Q: The target is a YlbF family regulator from Bacteroidota, possibly just one domain of it.

Target sequence: MDLNFEDLIEGLSSILKNELEEGKEDVKTYARYIIEKRKQRLEQLAELYTRGFITKEELESELADEEKVIEAHLLSMQVMAKASIQQAANASIQFITDYLLKLL

Starting nanobody binder, numbered sequentially like the target: QVQLVESGGGLVQAGGSLRLSCGASGTISSFNSVGWYRQASGKQRELVASIYNNGYTLYADSVKGRFTISRDNAKNTVYLQMNSLKPEDTAVYYCKARPAGGPLLDGYWGQGTQVTVSS

A: All structures and binding outcomes here are computed predictions, not measurements.

Q: Is predicted binding lost with L58→K in the binder's CDR2?

A: Yes, it declines sharply. L58 rests against the target's F95, D98, Y99 and K102, whereas the lysine candidate has no reliable placement. A positive charge probably suits neither the aromatic rings nor the nearby lysine. The starting sequence remains the working design.

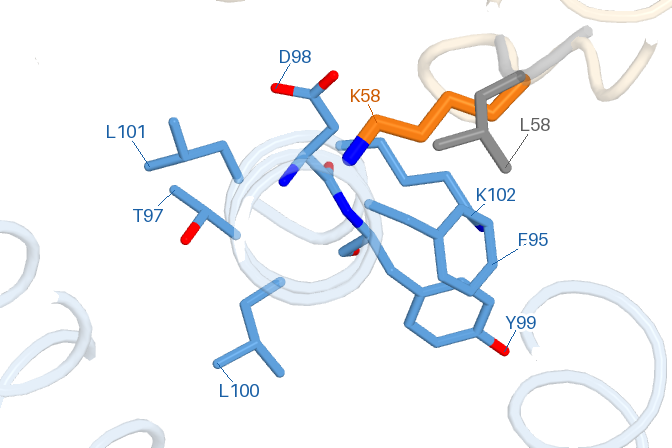
L58→K overlaid on the earlier pose near target F95, D98, Y99 and K102, with the old side chain gray, the new one orange and target residues blue. Only one of the repeated predictions is pictured each time, with dashes for its possible hydrogen bonds; the description keeps to bonds found in a majority of the models.

Q: Would Y59→L in CDR2 with G102→Y in CDR3 strengthen the modelled grip?

A: No, they weaken it greatly, and both are dropped. Y59 only grazes the target's K102, while the backbone of G102 hydrogen-bonds to the target's N90. The candidate finds no convincing pose. A large ring might crowd the CDR3 loop, but either substitution could be responsible.

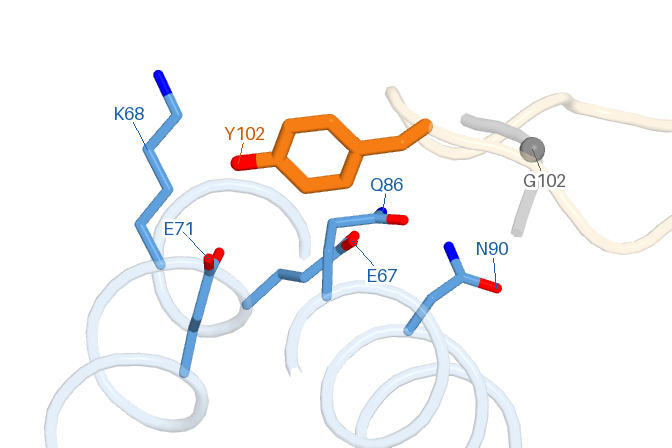
G102→Y overlaid on the earlier pose near target E67, Q86 and N90.

Q: Does the candidate with N54→Y and Y56→K, both in CDR2, retain less predicted affinity than the working design?

A: Yes, far less, so neither is kept. N54 hydrogen-bonds to the target's S14 and leans on N18, while Y56 covers the target's G11, S14 and F95. No dependable complex emerges, perhaps because a small polar partner and a flat packing surface vanish together.

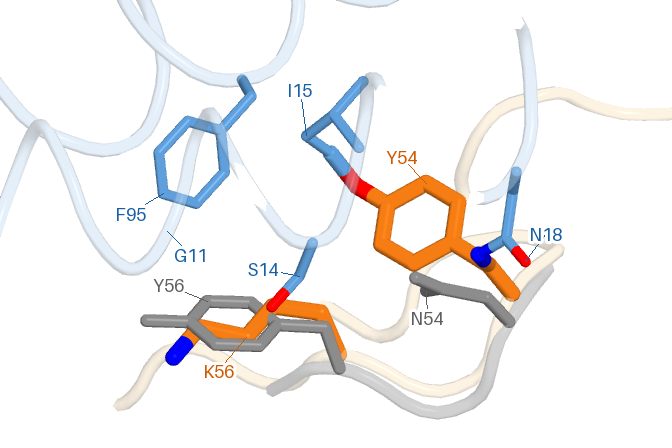
N54→Y and Y56→K beside target G11, S14, N18 and F95.

Q: After S33→R in CDR1 and G101→S in CDR3, is the binder expected to attach better?

A: No, much less well, and the pair is discarded. S33 hardly reaches the target's Q94, and G101 makes a backbone hydrogen bond to the target's N90. The candidate's position is uncertain. Arginine may be too bulky, or the loop may need glycine's flexibility.

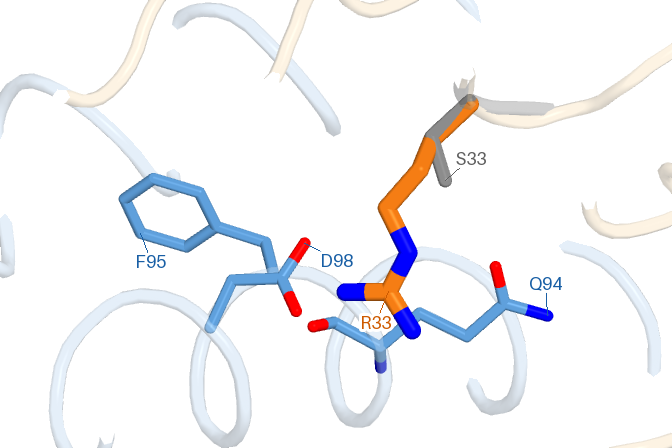
S33→R overlaid on the earlier pose near target Q94, F95 and D98.

Q: Does Y56→F with G102→K improve or worsen predicted binding?

A: It worsens it greatly, so the working design stands. Y56's packing on the target's G11, S14 and F95 and G102's bond to N90 give way to an unsettled pose. Phenylalanine keeps the ring, which makes the long, charged lysine a plausible culprit, though neither change is isolated.

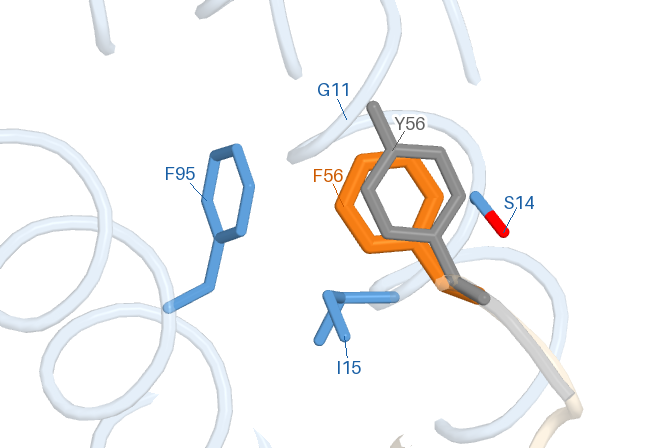
Y56→F beside target G11, S14, I15 and F95.

Q: Is binding predicted to be lost with Y52→Q in CDR2?

A: Yes, it falls steeply, and tyrosine stays. Y52 packs against the target's I15, F95 and D98 and hydrogen-bonds to D98. Glutamine yields no trustworthy pose, suggesting that hydrogen-bonding ability cannot make up for the missing ring.

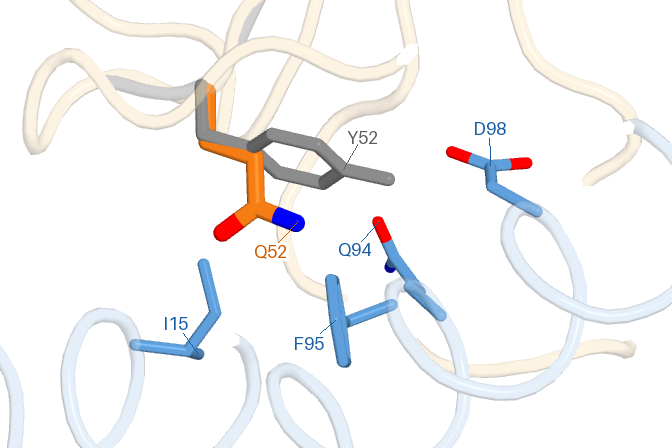
Y52→Q overlaid on the earlier pose near target I15, F95 and D98.

Q: Would Y52→G tighten the computed grip?

A: No, it loosens it drastically and is set aside. Glycine offers nothing to cover the target's I15 and F95 or to bond with D98, and again no clear pose forms. The tyrosine looks like an anchor.

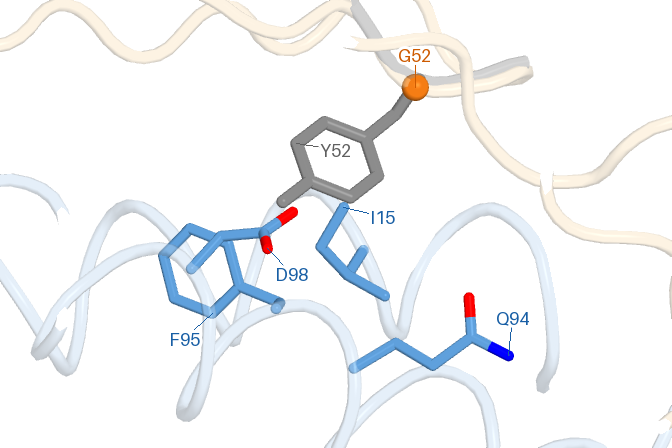
Y52→G overlaid on the earlier pose near target I15, F95 and D98.

Q: Does the R98→I candidate, changed in CDR3, have less predicted affinity?

A: No, about the same, and the working design keeps arginine. The binder's R98 lies against the target's Q94 and forms a salt bridge with the target's D98. Isoleucine gives up the bridge but still packs on Q94, and the binder's L104 gains contact with the target's T97. The bridge seems dispensable when the packing survives.

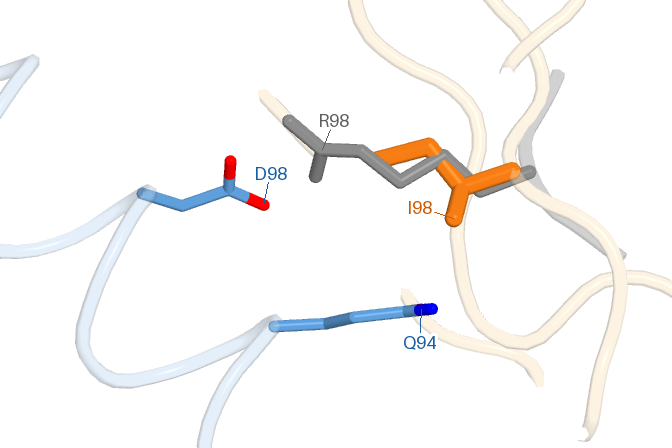
R98→I beside target Q94 and D98.

Q: With Y52→R and, in CDR3, L105→F, does the modelled binder attach better?

A: No, far less well, and neither is retained. Y52 originally sits on the target's I15, F95 and D98, and L105 on the target's E60, but this candidate cannot be placed with confidence. Losing the tyrosine could be enough, given the earlier results, so little can be said about F105.

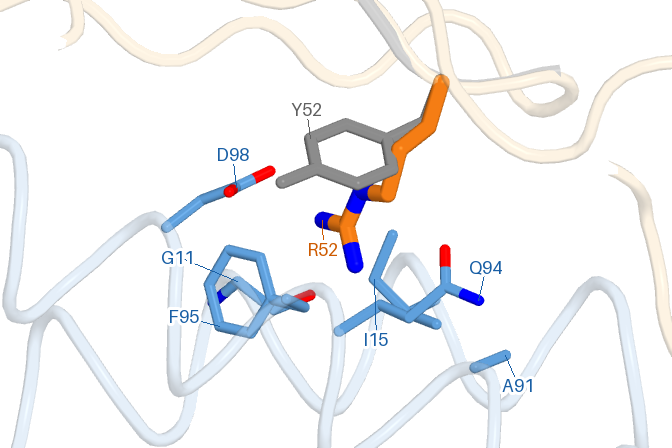
Y52→R overlaid on the earlier pose near target I15, F95 and D98.

Q: Is N53→D in CDR2 expected to improve or worsen binding?

A: It improves it, and this becomes the working design. Aspartate preserves asparagine's hydrogen bond to the target's N18, though it brings a negative charge close to the target's E19. Elsewhere, the binder's framework Q44 gains a hydrogen bond to the backbone of the target's K56, and its L104 meets the target's T97. The local contacts do not explain the gain, which may reflect a small shift in seating.

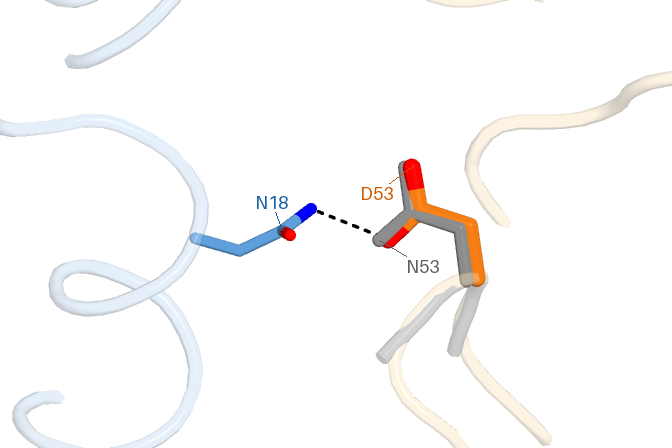
N53→D beside target N18.

Q: Does predicted binding drop with G101→L?

A: Yes, it declines, so glycine stays. In the working design, G101 only brushes the target's Q86, Q87 and N90. Leucine packs on Q87 and the binder's Y56 reaches the target's I15, but the binder's Q44 loses its bond to the target's K56. The added packing may come at the cost of a loop shape that glycine allows.

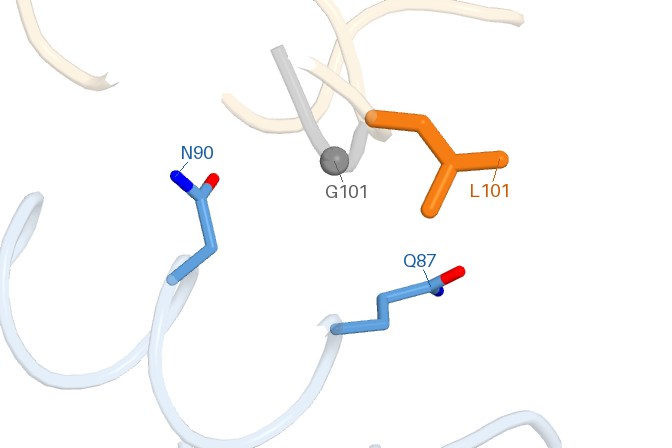
G101→L beside target Q87 and N90.

Q: Would L58→F with L104→M in CDR3 strengthen the predicted hold?

A: No, they weaken it severely and are both rejected. L58 nestles among the target's F95, D98, Y99 and K102, and the binder's L104 among the target's E60, L63, A64, I93, Q94 and T97. No credible pose remains although both replacements are hydrophobic, so shape probably matters at one or both sites.

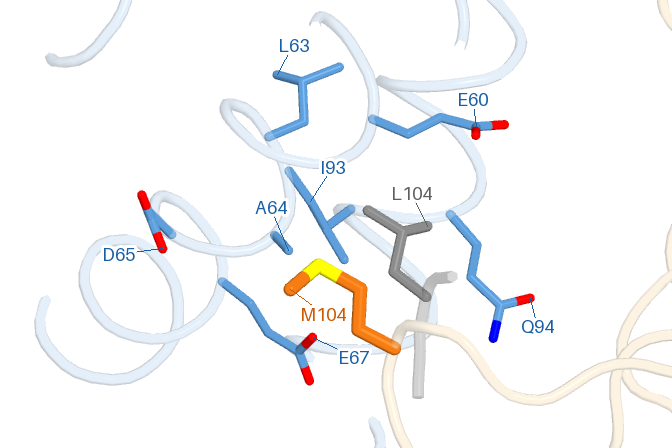
L104→M overlaid on the earlier pose near target E60, L63, A64 and I93.

Q: Does the R98→N candidate retain less computed affinity?

A: Yes, less, and it goes no further. Asparagine loses the salt bridge to the target's D98 and scarcely touches Q94, while the binder's K64 ends up near the target's like-charged K102. Since isoleucine is tolerated without the bridge, the lost packing on Q94 is the likelier cause.

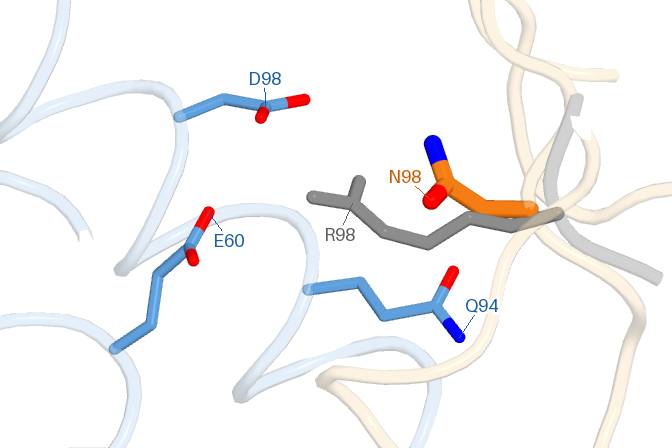
R98→N beside target E60, Q94 and D98.

Q: After N54→F, is attachment predicted to be better?

A: No, it is much poorer, and asparagine stays. Phenylalanine lies against the target's S14, I15 and N18, but cannot make asparagine's hydrogen bonds to the side chain and backbone of S14. The binder's Y52 also stops packing on the target's D98, and its R45 replaces Q44 in bonding to the target's K56. The polar contacts appear to be worth more than extra hydrophobic surface.

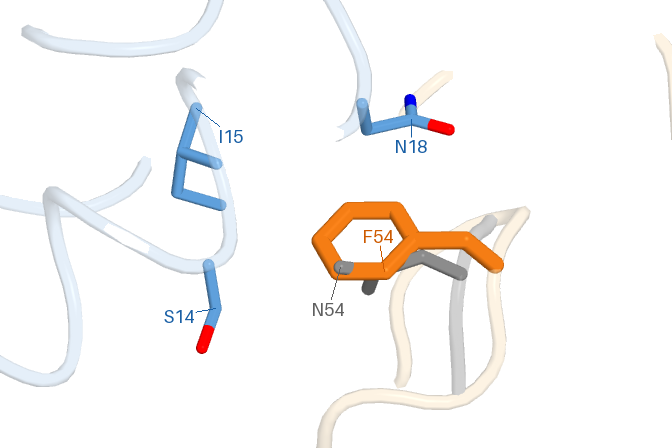
N54→F beside target S14, I15 and N18.

Q: Does N32→A in CDR1 help or harm modelled binding?

A: Neither; it looks neutral and is not adopted. N32 packs against the target's Q94 and hydrogen-bonds to it, whereas alanine barely reaches it. Those asparagine contacts seem to contribute little.

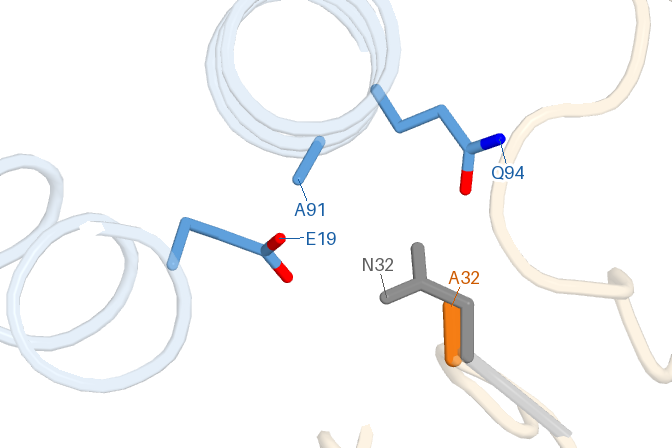
N32→A beside target E19, A91 and Q94.

Q: Is predicted binding lost with N32→Y?

A: No, it is gained, giving a new working design. Tyrosine gives up the hydrogen bond to the target's Q94 but packs against I15, A91 and Q94 and bonds to the backbone of A91. The ring probably fills space that asparagine and alanine leave open. That apparently outweighs losing the binder's S50 bond to target D98 and its L104 contact with target I93.

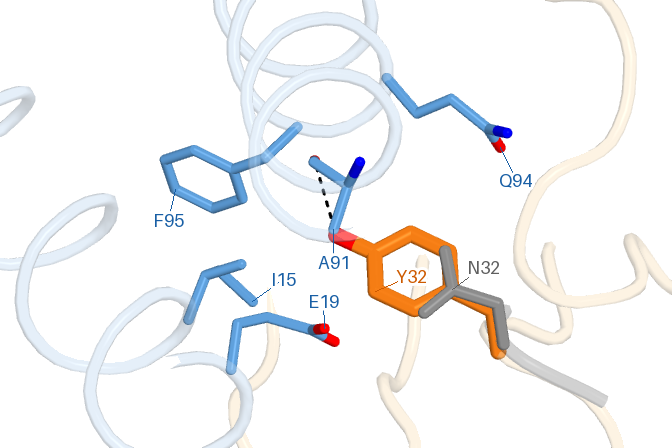
N32→Y beside target I15, A91, Q94 and F95.

Q: Would L105→R strengthen the expected grip?

A: No, it stays roughly where it is, as does the working design. Leucine rests on the target's E60, while arginine only skims it and forms no salt bridge despite the opposite charge. The binder's L104 regains contact with the target's I93, which may offset the loss.

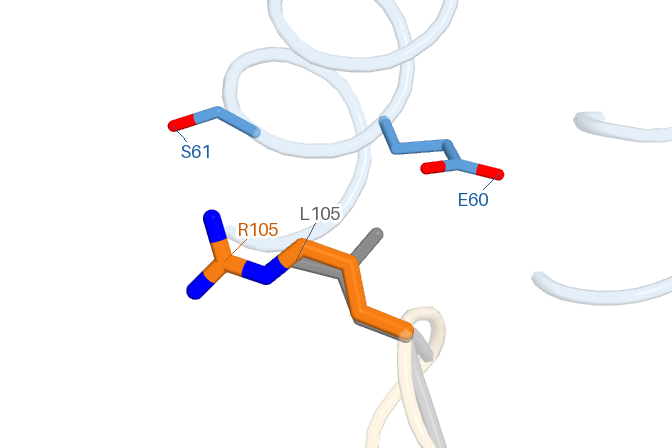
L105→R beside target E60 and S61.

Q: Does the candidate combining G102→A and L105→R retain less predicted affinity?

A: No, it holds more, and both are carried forward. A102 keeps the backbone hydrogen bonds that glycine makes to the target's N90 and Q94. R105 now packs along the target's E57 as well as E60, and the binder's L104 again meets I93. Because L105→R alone is neutral, alanine seems to matter, by itself or in partnership with arginine. Its small methyl group may steady the loop without crowding it.

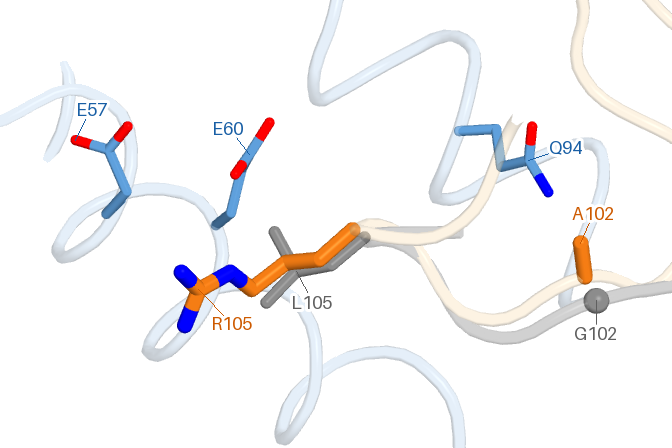
G102→A and L105→R beside target E57, E60 and Q94.

Q: Which design is best overall?

A: That last candidate, carrying N32→Y, N53→D, G102→A and L105→R. It is predicted to bind far better than the starting nanobody, with a confidently modelled interface.

Final sequence: QVQLVESGGGLVQAGGSLRLSCGASGTISSFYSVGWYRQASGKQRELVASIYDNGYTLYADSVKGRFTISRDNAKNTVYLQMNSLKPEDTAVYYCKARPAGAPLRDGYWGQGTQVTVSS

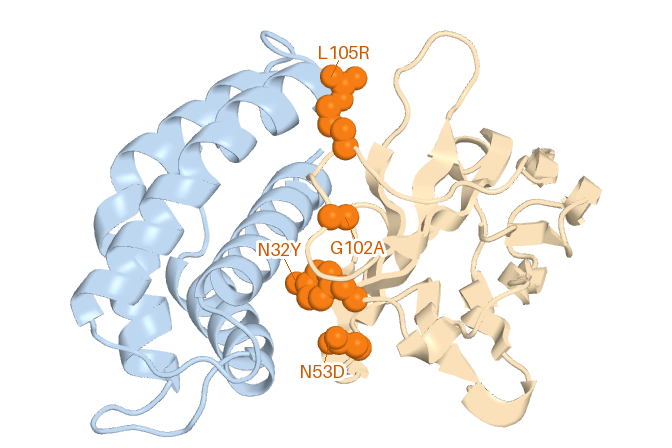
The final complex, with the target pale blue, the binder pale orange and side chains that differ from the start as orange spheres.

Q: What does this target want from a binder?

A: The predictions favor covering the target's helical surface around I15, A91, Q94 and F95 with tyrosines at binder positions 32 and 52, whose hydroxyls can also hydrogen-bond. In CDR2, they favor aspartate at 53 facing the target's N18, a small polar asparagine at 54 bonding to S14, and leucine at 58 against F95 and Y99. The binder's Y56 and L104 also pack broadly, though they are only ever changed alongside other residues.

In CDR3, position 98 seems to need enough side chain to pack on the target's Q94, charged or not. Small residues are preferred at 101 and 102, where the backbone bonds to the target's N90, with A102 accompanied by R105 along the target's E57 and E60. The framework adds untested support, including L47 against the target's L101 and D61 paired with its K102.

The predictions argue against replacing the binder's Y52, or putting lysine at 58, phenylalanine at 54, asparagine at 98 or leucine at 101. Large residues at 102 are also suspect, though that evidence comes only from paired substitutions.